Q: The target is a WXG100 family protein from Ruminococcus: MDCMIKNAEVKDAANNIKTTVKDEFLTAGTTFVNSFNAAIADMKGEAKDALEEFFNNNIRDLVSSEESGIPAMVTGFGDLIETNRSQFASVDHSIAESIKGGSQ

The starting nanobody, numbered sequentially rather than by an antibody scheme, is: DVQLQASGGGSVQAGGSLRLSCVASQNVSRFPTLGWYRQVPGSQRERVALILDDRIKYAGSVEGRFTISRDNAKNSIYLQMNNLKPEDSAVYYCRALNDNSYWGQGTQVTVSS

A: Every structure and binding outcome here is a computational prediction, not a measurement.

Q: Does the nanobody bind worse after mutating its aspartate 53 to asparagine, leucine 97 to glutamine and serine 101 to arginine?

A: Yes, it is predicted to bind far worse. Originally, Asp53 in CDR2 hydrogen-bonds to target Asn34, while in CDR3, Leu97 rests against target Asp23, Glu24 and Thr27, and Ser101 grazes Glu24. The variant has no reliable placement on the target, and the blame cannot be assigned to one mutation.

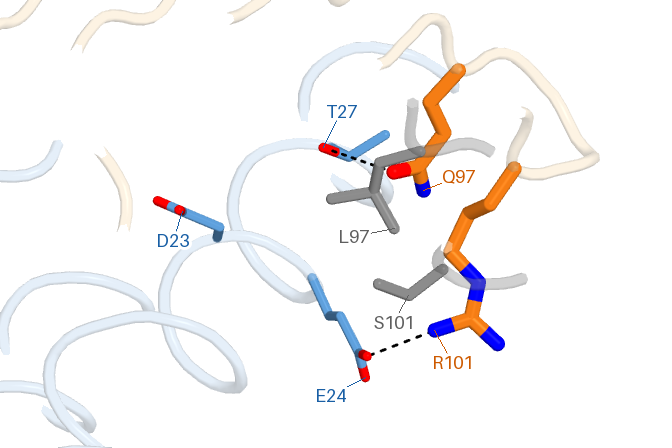
Leucine 97 to glutamine and serine 101 to arginine, with old side chains gray, new ones orange, and target Asp23, Glu24 and Thr27 blue. Here and below, any dashes link polar atoms that lie close in one sampled model; some don't hold up in repeat predictions, and the text doesn't count them.

Q: Is threonine 33 to valine deleterious to binding?

A: Yes, severely so in the prediction. Thr33 in CDR1 sits against target Thr27 and hydrogen-bonds to it. Valine keeps the shape but replaces the hydroxyl with a methyl group. No dependable complex emerges, so it is unclear whether the lost bond is the cause.

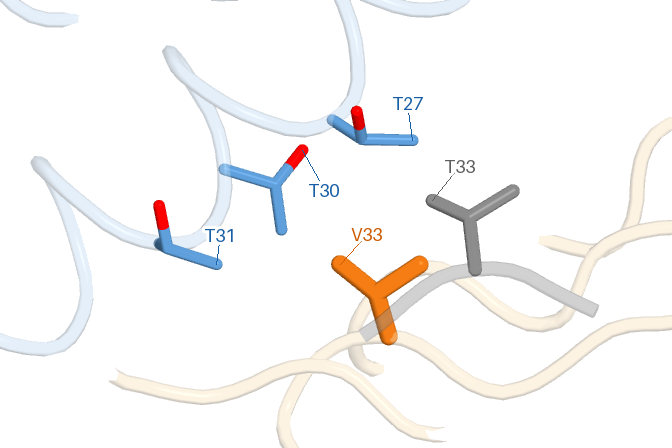
Threonine 33 to valine, with target Thr27, Thr30 and Thr31.

Q: Does leucine 97 to methionine strengthen the nanobody's hold?

A: No, predicted binding stays roughly where it was, and the mutation is not kept. Methionine covers target Asp23, Glu24 and Thr27 just as leucine does, suggesting that a flexible nonpolar side chain of similar size does the same job.

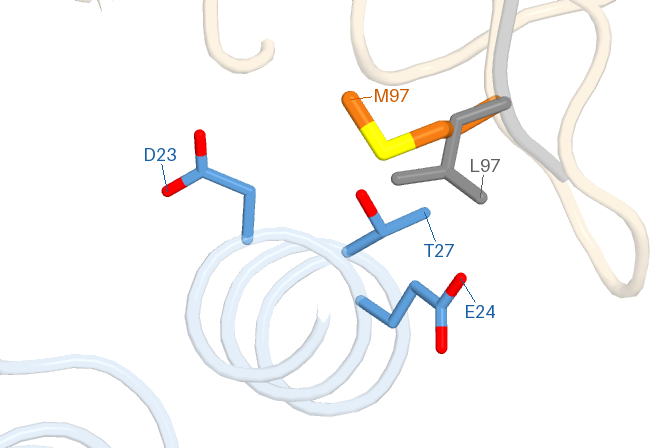
Leucine 97 to methionine, with target Asp23, Glu24 and Thr27.

Q: Is threonine 33 to isoleucine an improvement or a regression?

A: A large predicted regression. Isoleucine branches near the backbone like threonine, but its side chain cannot hydrogen-bond to target Thr27. The nanobody's position becomes too uncertain to identify any replacement contact.

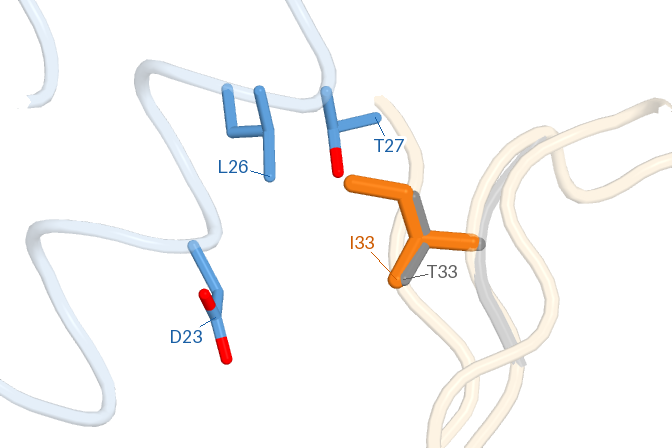
Threonine 33 to isoleucine, overlaid on the earlier pose, with target Asp23, Leu26 and Thr27.

Q: With leucine 50 to tryptophan, arginine 55 to lysine and leucine 97 to phenylalanine, does binding match, exceed or fall short of the best design so far?

A: It is predicted to fall far short. In CDR2, Leu50 only brushes target Asp23, and Arg55 hydrogen-bonds to target Thr30. The variant lacks a well-defined binding mode. Rings at positions 50 and 97 might crowd the helix around Asp23, but no mutation is isolated here.

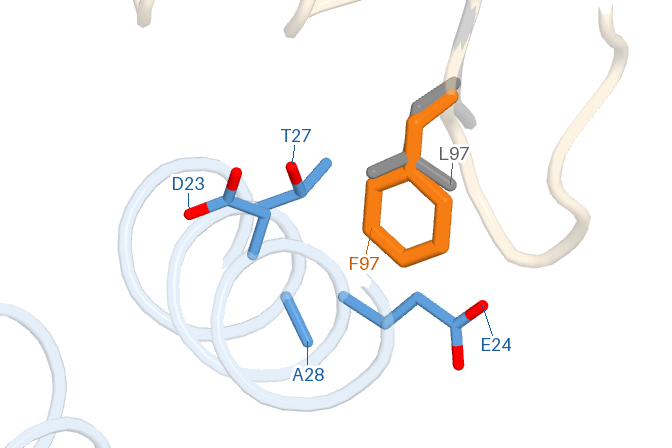
Leucine 97 to phenylalanine, overlaid on the earlier pose, with target Asp23, Glu24, Thr27 and Ala28.

Q: Which way would binding move with arginine 55 to valine, lysine 57 to arginine and leucine 97 to tyrosine?

A: Sharply downward, the prediction says. Lys57 in CDR2 originally forms a salt bridge with Glu66 in a target loop. Arginine preserves that charge, valine cannot make Arg55's hydrogen bond, and tyrosine adds bulk at 97. Without a trustworthy complex, their effects cannot be separated.

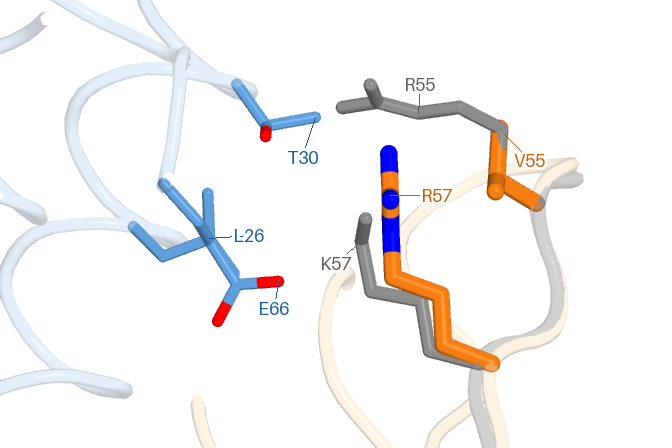
Lysine 57 to arginine and arginine 55 to valine, overlaid on the earlier pose, with target Leu26, Thr30 and Glu66.

Q: Is the nanobody a worse binder after threonine 33 to glutamine?

A: Yes, it is computed to be far worse. Glutamine is longer and more flexible than threonine, and no reliable contact replaces those with target Thr27. Being able to hydrogen-bond is apparently not enough here.

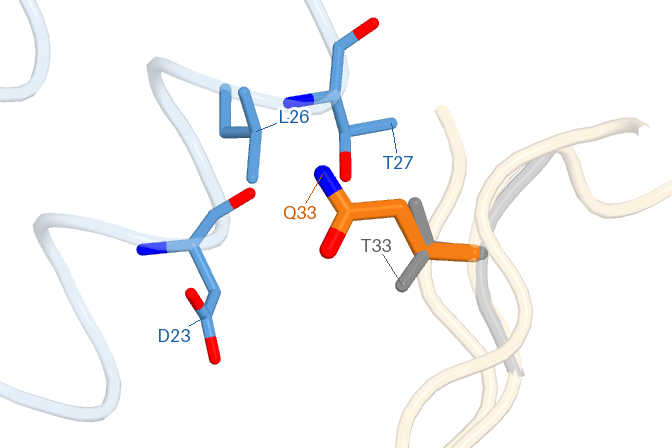
Threonine 33 to glutamine, overlaid on the earlier pose, with target Asp23, Leu26 and Thr27.

Q: Does asparagine 98 to glutamine harm binding?

A: No, it is predicted to be neutral, and it is not carried forward. Either amide in this CDR3 position only skims target Thr27, which probably explains why the extra length matters little.

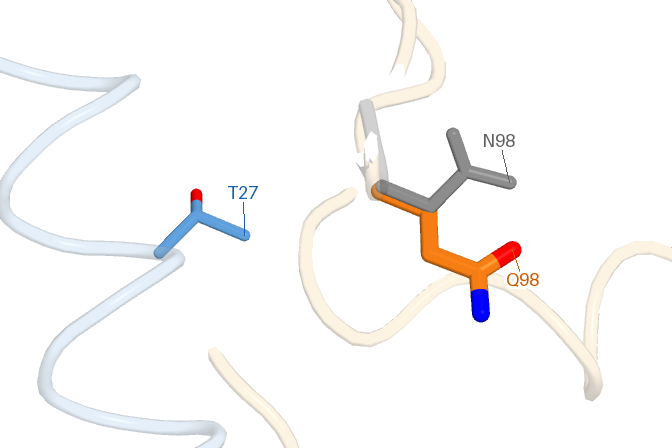
Asparagine 98 to glutamine, with target Thr27.

Q: Does leucine 50 to phenylalanine tighten the grip?

A: No, predicted binding gets much weaker. Leu50 hardly reaches target Asp23, yet with phenylalanine the nanobody finds no convincing fit. A residue with little contact may still have little room for a ring.

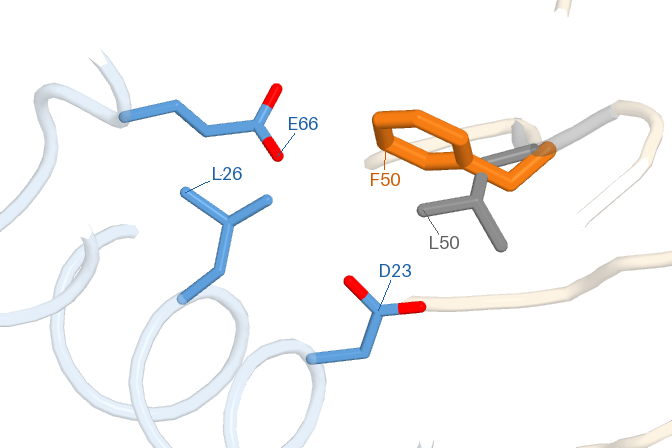
Leucine 50 to phenylalanine, overlaid on the earlier pose, with target Asp23, Leu26 and Glu66.

Q: Is combining leucine 50 to asparagine, arginine 95 to phenylalanine and serine 101 to arginine a step forward or back?

A: A long step back in predicted binding. Arg95 in CDR3 forms a salt bridge with target Glu24 and a hydrogen bond to the backbone of target Thr20. Phenylalanine's side chain can do neither. That may contribute to the poorly defined complex, though so may the other mutations.

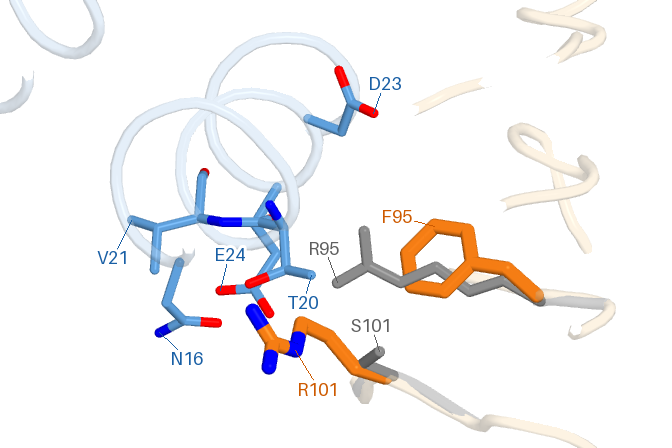
Serine 101 to arginine and arginine 95 to phenylalanine, overlaid on the earlier pose, with target Thr20, Asp23 and Glu24.

Q: Does a variant with leucine 52 to histidine, arginine 95 to tyrosine and asparagine 98 to tyrosine retain the binding of the best design so far?

A: No, it is expected to fall far short. Leu52 in CDR2 lies against target Leu26 and Thr30, a partly nonpolar patch that may suit histidine less well. Arg95's charge also disappears, and no credible bound structure shows which change matters.

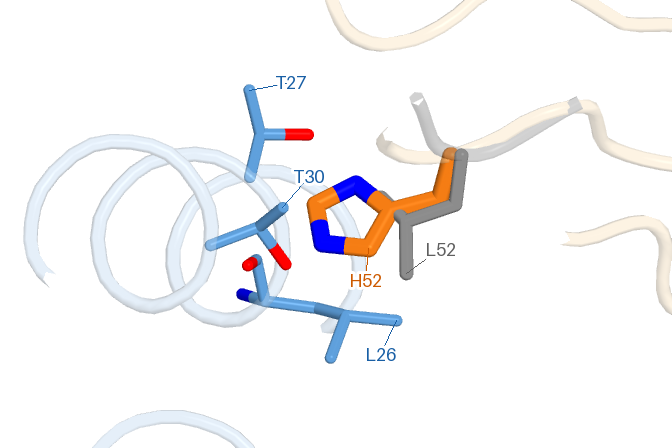
Leucine 52 to histidine, overlaid on the earlier pose, with target Leu26, Thr27 and Thr30.

Q: Where would leucine 97 to threonine take binding?

A: Steeply downward, according to the prediction, with no secure placement. Since methionine is tolerated, threonine is plausibly too short or too polar to cover target Asp23, Glu24 and Thr27. Even charged residues offer carbon atoms for a nonpolar neighbor to rest on.

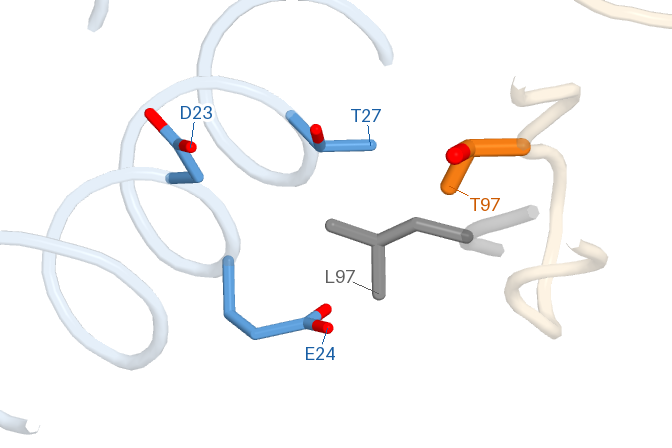
Leucine 97 to threonine, with target Asp23, Glu24 and Thr27.

Q: Is binding worse after leucine 52 to tyrosine, arginine 95 to isoleucine and serine 101 to methionine?

A: Yes, far worse as modelled, and the binding mode is unresolved. Tyrosine adds bulk where Leu52 meets target Leu26 and Thr30, and isoleucine cannot form the salt bridge to target Glu24. Losing Arg95 is again a suspect, but again it does not change alone.

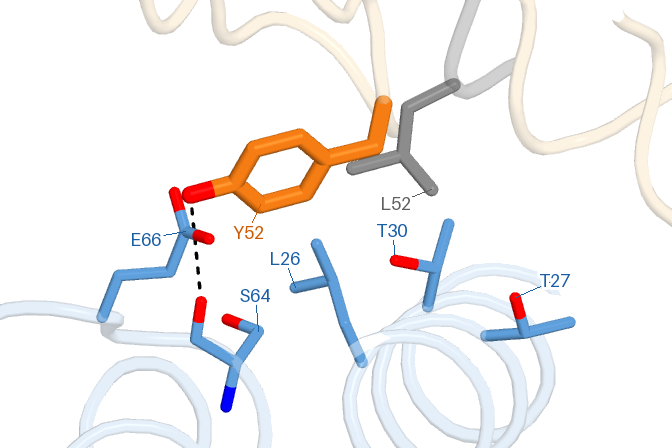
Leucine 52 to tyrosine, with target Leu26, Thr27, Thr30, Ser64 and Glu66.

Q: Is proline 32 to aspartate detrimental?

A: Yes, the predicted loss is large. Pro32 in CDR1 leans on target Thr27, whereas the aspartate variant has no settled position. A negative charge may be unwelcome against a helix that already carries Asp23 and Glu24.

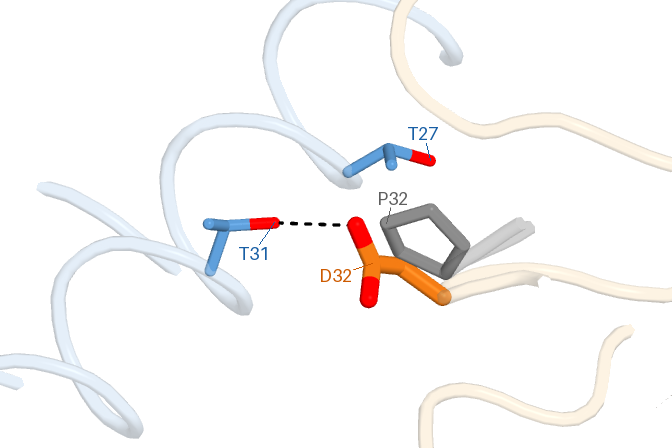
Proline 32 to aspartate, with target Thr27 and Thr31.

Q: Do proline 32 to threonine, arginine 55 to glutamine and leucine 97 to methionine together strengthen binding?

A: Yes, predicted binding strengthens, making this the best design so far. Thr32 keeps proline's contact with target Thr27, extends to Thr30 and hydrogen-bonds to Thr31. Gln55 gives up arginine's bond to target Thr30 and makes no lasting contact, while Met97 preserves leucine's contacts. A small, uncharged hydroxyl side chain seems to suit this threonine-rich patch, but the gain belongs to the three mutations together.

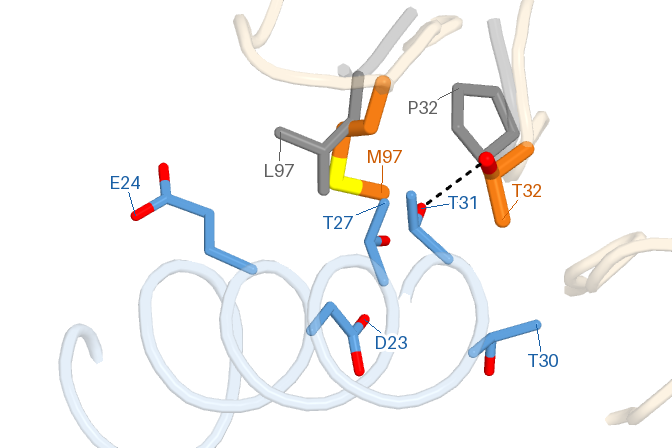
Leucine 97 to methionine and proline 32 to threonine, with target Asp23, Glu24, Thr27, Thr30 and Thr31.

Q: On that design, is threonine 33 to phenylalanine an improvement or a regression?

A: A predicted improvement, and it is kept. Phe33 loses threonine's hydrogen bond to target Thr27 but lies against both Asp23 and Thr27. The bond from nanobody Thr32 to target Thr31 also goes. A broad, flat ring may repay those losses by covering the helix in a way valine, isoleucine and glutamine cannot, although those variants have the starting design as their background.

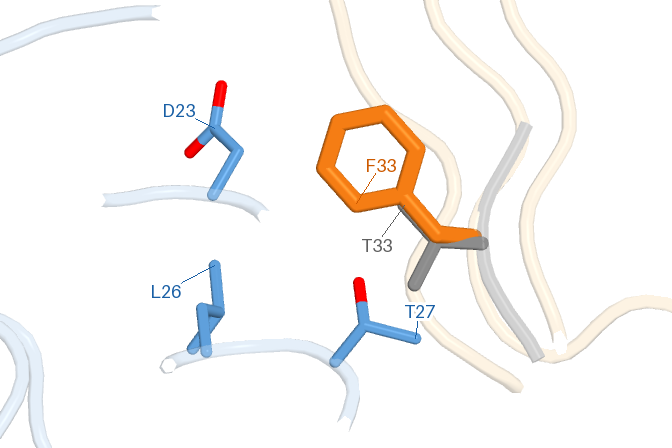
Threonine 33 to phenylalanine, with target Asp23, Leu26 and Thr27.

Q: Which design is best overall?

A: The one carrying Thr32, Phe33, Gln55 and Met97. Its interface is confidently modelled, and it is predicted to bind far better than the start. Its sequence is: DVQLQASGGGSVQAGGSLRLSCVASQNVSRFTFLGWYRQVPGSQRERVALILDDQIKYAGSVEGRFTISRDNAKNSIYLQMNNLKPEDSAVYYCRAMNDNSYWGQGTQVTVSS

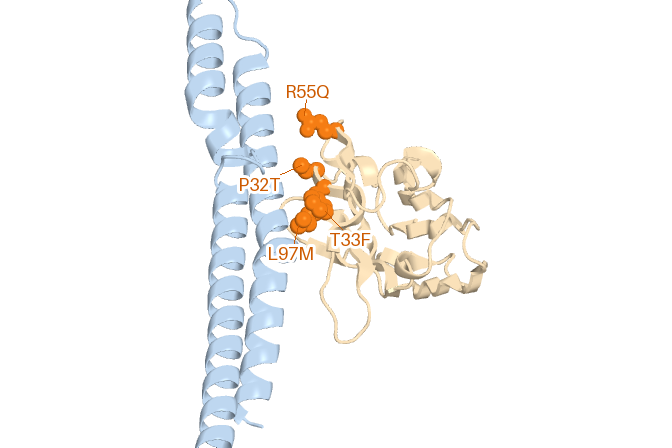
The final complex, with the target pale blue, the nanobody pale orange and the mutated side chains as orange spheres.

Q: What does this target want from a binder?

A: The predictions favor uncharged side chains covering the target helix from Asp23 to Thr30: threonine at nanobody position 32, phenylalanine at 33 alongside it, leucine at 52, and leucine or methionine at 97.

Around them, positive charges meet the target's acidic residues: Arg95 pairs with Glu24, Lys57 with Glu66, and Arg47 with Asp23 and Glu66, despite target Lys22 nearby. Nanobody Asp53 bonds to target Asn34. The framework contributes too, with Tyr37, Gln44, Arg45 and Trp103 collectively reaching target Asn15, Thr20 and Asp23, though no variant probes those contacts.

The predictions disfavor aspartate at 32, valine, isoleucine or glutamine at 33, phenylalanine at 50 and threonine at 97. Replacing Leu52 or Arg95 also looks risky, although that evidence comes only from combined mutations.